# Mutational analysis of a nanobody against an archaeal MoaD/ThiS family protein

A lone histidine, just ahead of two terminal glycines, marks the binding site on the target, a MoaD/ThiS family protein from a Candidatus Bathyarchaeota archaeon. The site extends from this tail across largely hydrophobic strands to several charged residues.

The target sequence is: MVITVKLYGSLERFAERKTIEINIENKIIELKTVLKKLIELINKKEFKNVLESPGSCVIFVNGIEISALNGLNTLVKDRSEITIIPIVHGG

The starting binder, a 117-residue nanobody, is: QWQLVESGGGLVQAGGSLRLSCTASGFTVSDVLMGWYRQTAGNEREWVAFIDPGGETFYADSVKGRFTISRDNAKNTVYLQMNSLKPEDTAVYYCAARSKYYPGFSWGQGTPVTVSS

The predicted pose of the binder on its target:
């Protein structure tokens, strides 16, 4: 299956691209597995650090924020779109 | 606690413009991720635009180039300027706020926007 990931802010800058297509042989997998594959594919320490920092990003699956789904256990299938936006605190 | 009050929705012809406002209380809008969602009947809310504490803005592909999010810290208010409106922009628009300490967003009551031909 093909998963599209759209990156914003510091994640886009560290990955040096906005959109990444991930090819996976599985027909359905958990979001956390997709994120691990994404980290491996980008292979940038700064990207990993932002994405893995607790509460540092909002994540959408097909436009729906994952707290309204199953969080990191959300099931992702063919042609799903994942959007990742980093959060910045003002202090 | 955190409260968000939207205003500025209404009926507008296609090609027209509207400016939505969201006034916050209980927190400072420049301390958190602020933004706008919209919802059509029978669907989940979808994100539209965000502004982070540093002032960086993010837009969904469907609105990029037509909508502008901005912030007035003195009024503790966030705006969504919507230009070149299309019938598919018809939705209830919700102001949203997110801190890194809690999952999910805090929401306003919503402001309806109808775009007619």

All structures and outcomes described here are computed predictions, and real binding may differ. Numbering is sequential along each chain and follows no antibody scheme. Each mutant is made from, and compared with, the best design so far, called the working design.

## 1. Lys100Ala

Lys100, in the binder's CDR3 loop, rests against target His89. Lys100Ala is predicted to yield a binder equivalent to the working design and is not kept. Alanine still meets His89, suggesting that this contact needs neither length nor charge.

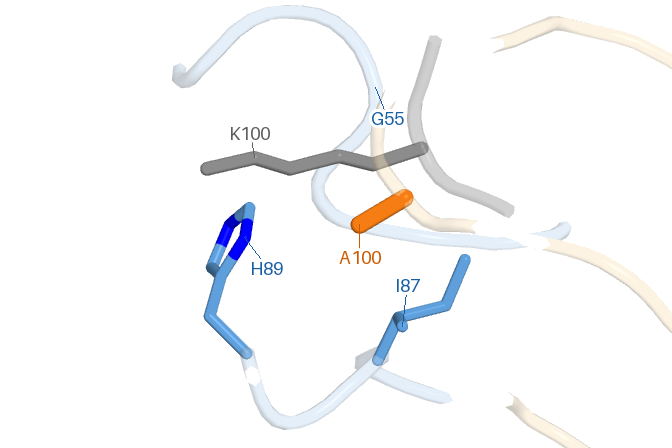
Lys100Ala is shown with target Gly55, Ile87 and His89, with the old side chain gray, the new one orange and target residues blue. Dashes in these pictures mark polar contacts in a single prediction; the text goes by what most predictions agree on, which may be fewer bonds.

## 2. Tyr59Phe

Tyr59 in CDR2 only grazes target Tyr8. The modelled binding of Tyr59Phe is judged equivalent, so tyrosine stays. Phenylalanine keeps the marginal contact, while binder Trp47 loses target Thr83 and binder Asp52 loses target Val88. The hydroxyl appears to contribute little.

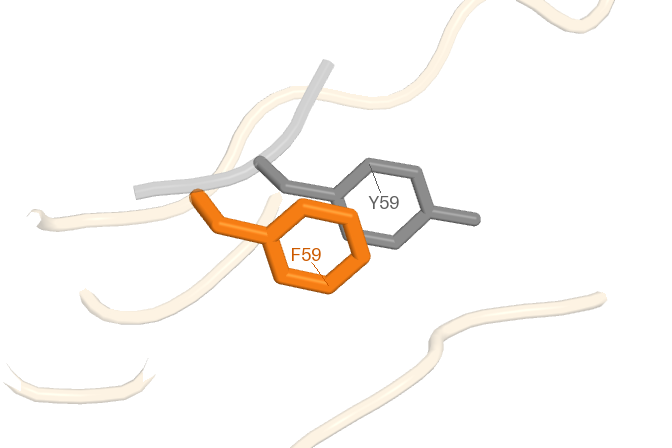
Tyr59Phe is shown with no target residue near enough to draw.

## 3. Leu33Phe

Leu33 in CDR1 lies just within reach of target Val58 and Ile87. Leu33Phe hurts predicted binding and is discarded. The mutant cannot be placed reliably on the target, so crowding by the larger ring is only a possible explanation.

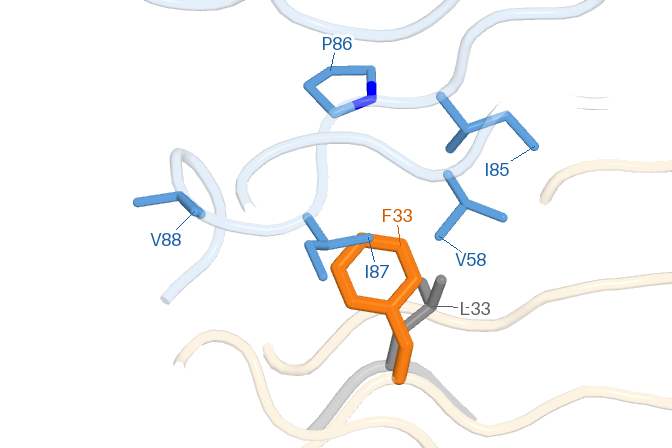
Leu33Phe is shown with target Val58, Ile85, Pro86, Ile87 and Val88.

## 4. Leu33Ile

Leu33Ile replaces the same leucine, lightly touching target Val58 and Ile87, with its isomer. In the modelled complex, this mutant binds less favorably than the working design, and leucine stays. Its placement is again uncertain. Since size and hydrophobicity are preserved, shape probably matters here.

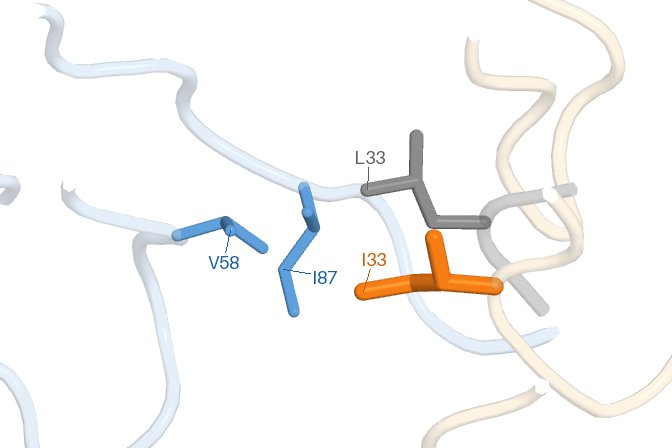
Leu33Ile is shown with target Val58 and Ile87.

## 5. Asp52Tyr

Asp52 in CDR2 sits against target Val88. Asp52Tyr is expected to yield a looser binder and is dropped. No dependable complex emerges, but a bulky ring may be hard to fit beside the target's tail.

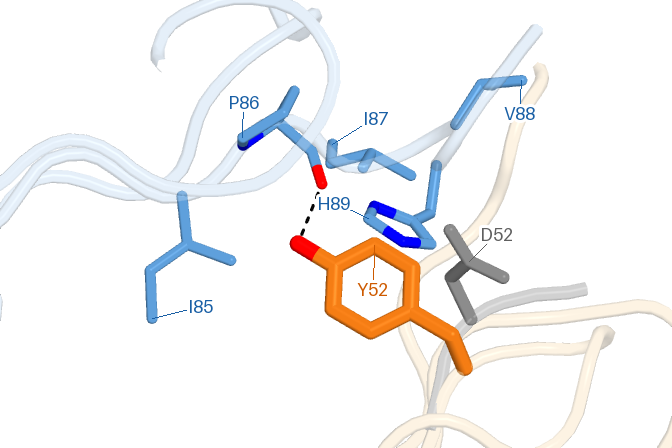
Asp52Tyr is shown with target Ile85 through His89.

## 6. Gly104Ser

Gly104 in CDR3 brushes target Glu65 and Ser67. The predicted binding of Gly104Ser is judged better, and it becomes the working design. Serine has no persistent partner on the target, so contacts do not explain the gain. It is less flexible than glycine and might influence the loop's shape in this particular sequence.

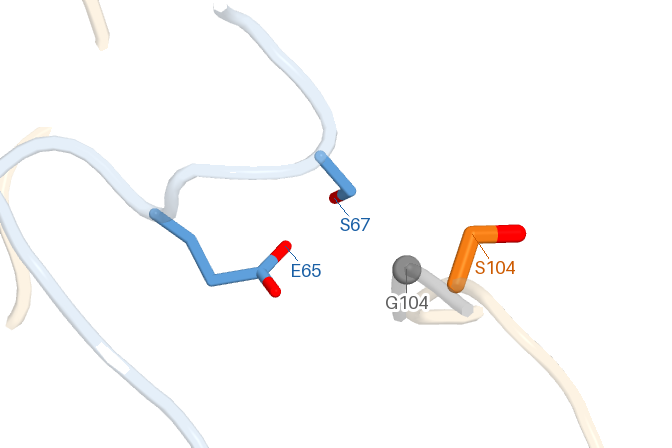
Gly104Ser is shown with target Glu65 and Ser67.

## 7. Ser99Gly

Ser99 in CDR3 makes no lasting contact with the target. Ser99Gly neither helps nor hurts computed binding and is not adopted. Glycine skims target Ile87, while binder Pro53 loses target Gly90 and binder Tyr101 loses target His89, apparently at little cost.

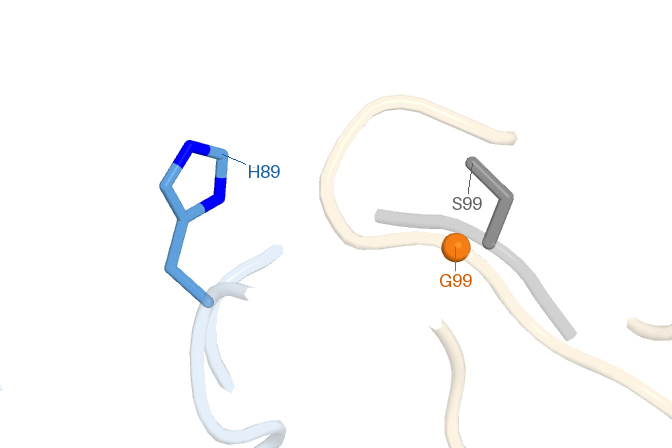
Ser99Gly is shown with target His89.

## 8. Arg98Gln

Arg98 in CDR3 forms a salt bridge with target Glu65 and leans on target Ile87. In simulations, Arg98Gln binds far less favorably than the working design, so arginine stays. The mutant has no well-defined bound position. Glutamine is shorter and neutral, so the likely cause is loss of the charge pair, perhaps together with the packing.

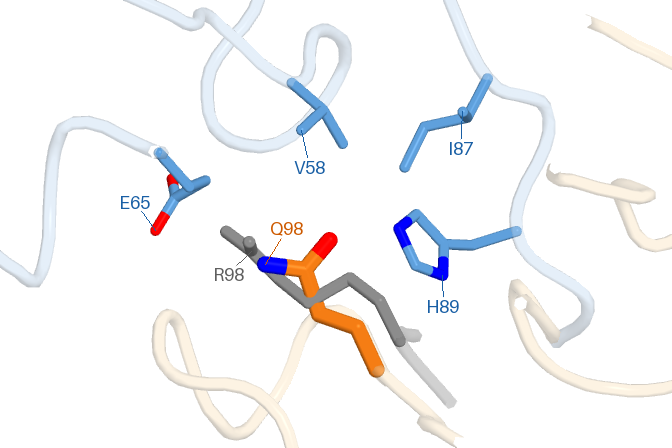
Arg98Gln is shown with target Val58, Glu65, Ile87 and His89.

## 9. Phe58Tyr

Phe58 in CDR2 lies against target Tyr8 and Ile85. Phe58Tyr yields a binder predicted to be tighter and joins Gly104Ser in the working design.

Tyrosine keeps both contacts and touches target Gly9, as phenylalanine does in the starting complex. Binder Leu33 gains target Ile85, while binder Pro53 and Tyr101 lose target Gly90 and His89, respectively. The ring presumably preserves the packing while the hydroxyl adjusts its fit, although no new hydrogen bond appears.

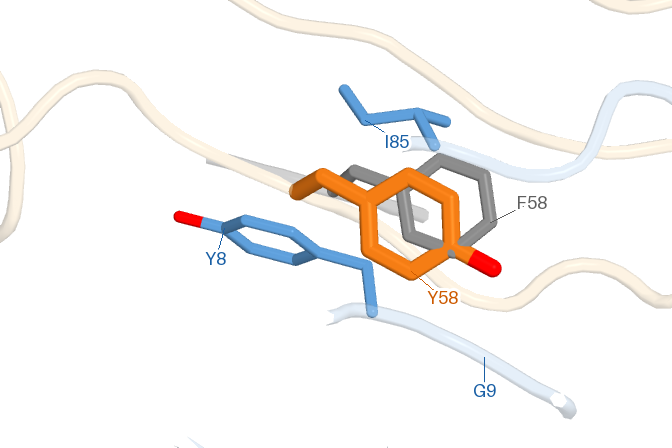
Phe58Tyr is shown with target Tyr8, Gly9 and Ile85.

## 10. Leu33Ile

Binder Leu33 now nestles against target Ile85 and Ile87, and Leu33Ile is tested in this new setting. Its computed binding is judged far worse, and leucine is retained. No trustworthy arrangement of the complex results. Branching next to the backbone may suit this position even less once it is more closely packed.

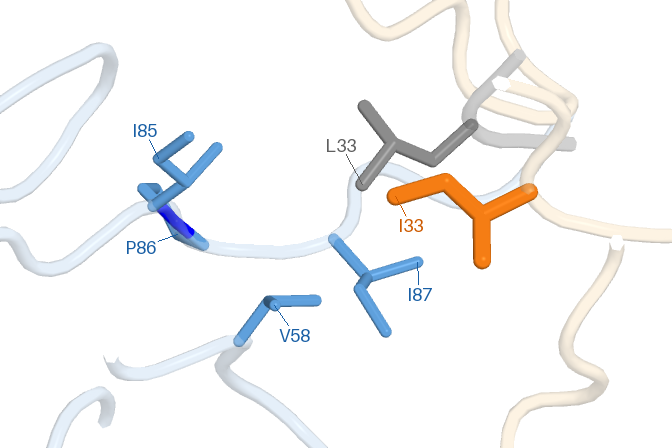
Leu33Ile is shown with target Val58, Ile85, Pro86 and Ile87.

## 11. Phe105His

Phe105 in CDR3 contacts target Val58 and Glu65. Phe105His helps predicted binding and is carried forward with the two earlier mutations.

Histidine itself only grazes Glu65, but binder Tyr37 gains a hydrogen bond to that glutamate. Binder Asp31 also forms a backbone-to-backbone hydrogen bond with target Gly90, and binder Pro53 meets target His89. A smaller, more polar ring may be a better neighbor for the carboxylate, allowing other contacts to form.

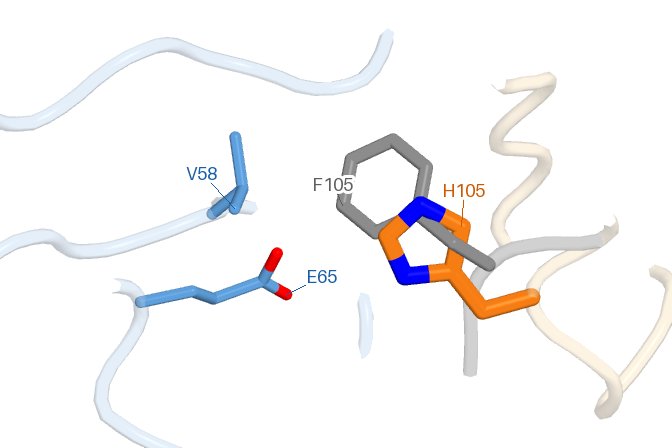
Phe105His is shown with target Val58 and Glu65.

## 12. Lys100His

Binder Lys100 now rests on target Gly55. In the modelled complex, Lys100His binds about as favorably as the working design and is not kept. Histidine hydrogen-bonds to the Gly55 backbone, but binder Asp31 loses its bond to target Gly90, and binder Pro53 parts from target His89 and Gly90. These changes may offset one another, or the position may simply be tolerant, as alanine suggests.

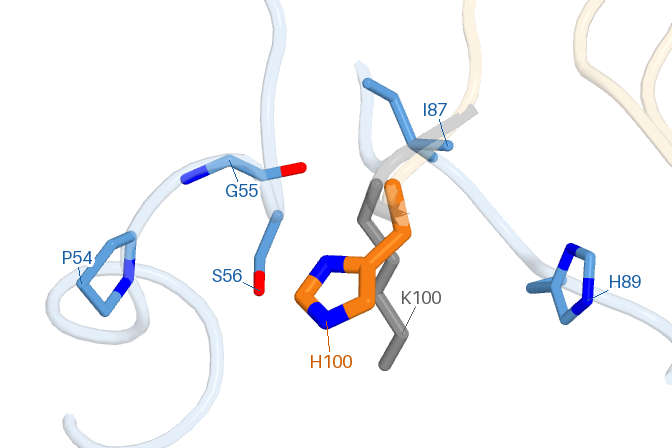
Lys100His is shown with target Pro54, Gly55, Ser56, Ile87 and His89.

## 13. Tyr58Arg

Binder Tyr58 covers target Tyr8, Gly9 and Ile85. Tyr58Arg is predicted to yield a much looser binder and is rejected. Arginine still reaches Tyr8 and Ile85, but the binder's framework residue Trp47 loses target Tyr8, Gly63 and Thr83. A flexible, charged chain seems a poor substitute for a ring on this patch and may unsettle the packing nearby.

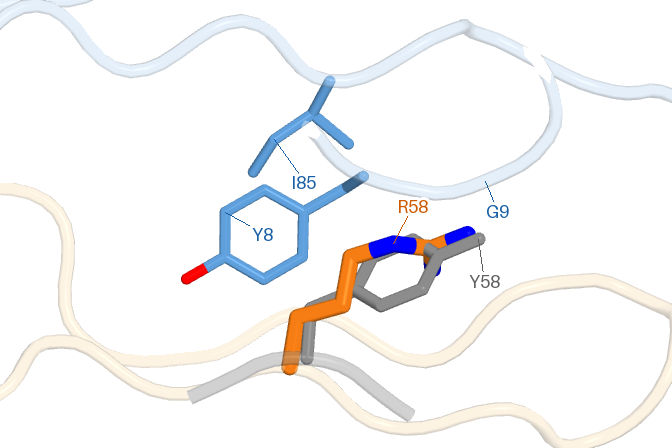
Tyr58Arg is shown with target Tyr8, Gly9 and Ile85.

## 14. Tyr102Trp

Tyr102 in CDR3 has no consistent target partner. The predicted binding of Tyr102Trp is judged equivalent, leaving the working design unchanged. Tryptophan finds no partner either, which probably explains the indifference.

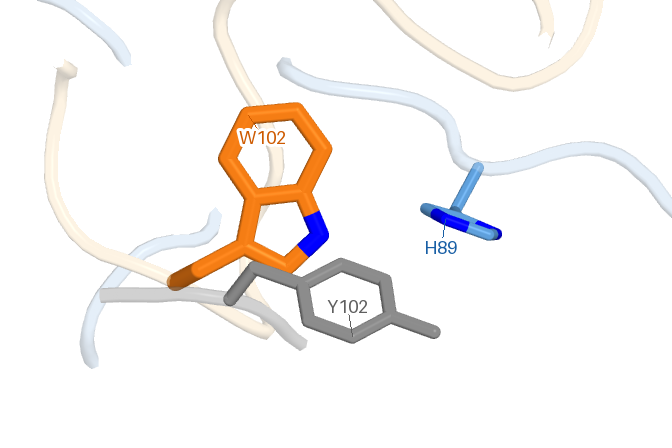
Tyr102Trp is shown with target His89.

## 15. Ser99Ala

Binder Ser99 now lightly touches target Ile87 and His89. Ser99Ala neither helps nor hurts modelled binding and is set aside. Alanine brushes Ile87, binder Lys100 gains a hydrogen bond to target Ser53, and binder Pro53 loses target Gly90. As with glycine, the serine hydroxyl seems dispensable.

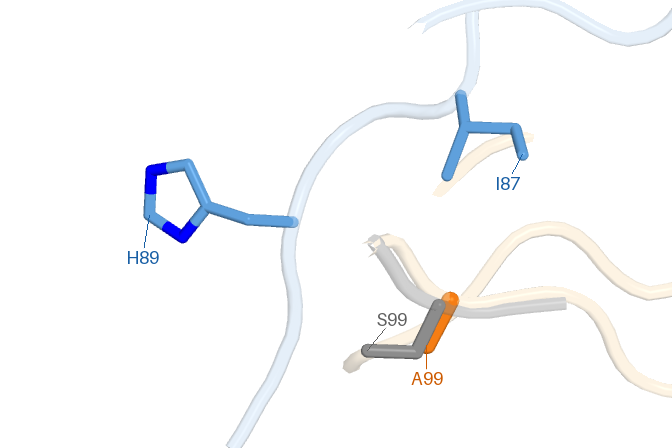
Ser99Ala is shown with target Ile87 and His89.

## 16. Ser104Gly

Binder Ser104 still lacks a stable target contact, and Ser104Gly restores the original residue. In simulations, this mutant binds about as favorably as the working design, so serine stays. Glycine also makes no lasting contact, while binder His105 gains a hydrogen bond to target Glu65. Serine's earlier advantage may therefore depend on the surrounding sequence.

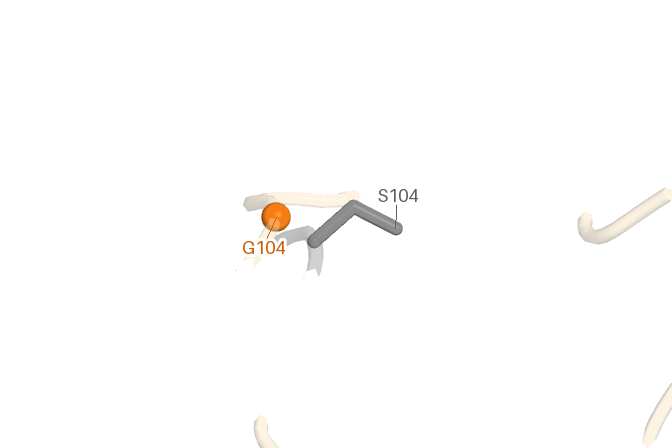
Ser104Gly is shown with no target residue near enough to draw.

## The resulting design and the target's preferences

The best design overall is Phe58Tyr+Gly104Ser+Phe105His, which is predicted to bind far better than the starting nanobody.

Its sequence is: QWQLVESGGGLVQAGGSLRLSCTASGFTVSDVLMGWYRQTAGNEREWVAFIDPGGETYYADSVKGRFTISRDNAKNTVYLQMNSLKPEDTAVYYCAARSKYYPSHSWGQGTPVTVSS

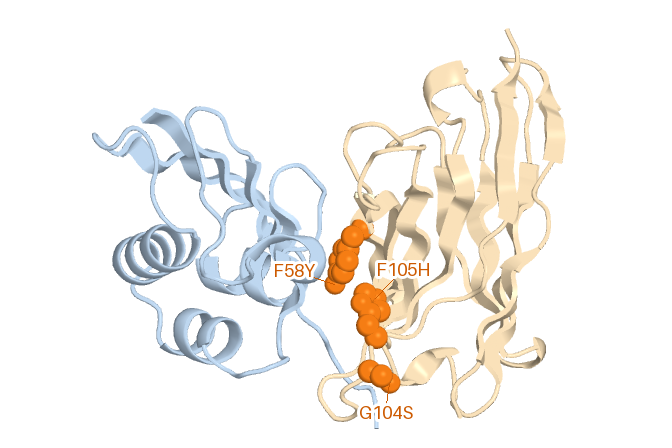
The final complex is shown with the target pale blue, the binder pale orange and side chains that differ from the start as orange spheres.

The predictions favor a binder that covers the target's strands with aromatic and aliphatic side chains. Binder Tyr37, Trp47 and Phe50, none of them mutated here, surround target Phe60. Binder position 58 favors an aromatic ring against target Tyr8 and Ile85, with tyrosine ahead of phenylalanine, and position 33 favors leucine beside Ile85.

Around target Glu65, the preferred binder residues are arginine at 98, which supplies a salt bridge, and histidine over phenylalanine at 105. Binder Glu56 and Asp61 pair with target Arg13 and Lys6, respectively, and binder Asp31 and Pro53 hold the tail, though these contributions are untested. Binder positions 99, 100 and 102 tolerate the substitutions tried, as does 59, and 104 ultimately accepts serine or glycine.

The changes to avoid in the binder, according to these predictions, are glutamine in place of the charged arginine at 98, arginine in place of the ring at 58, isoleucine or phenylalanine at 33, and a bulky tyrosine at 52.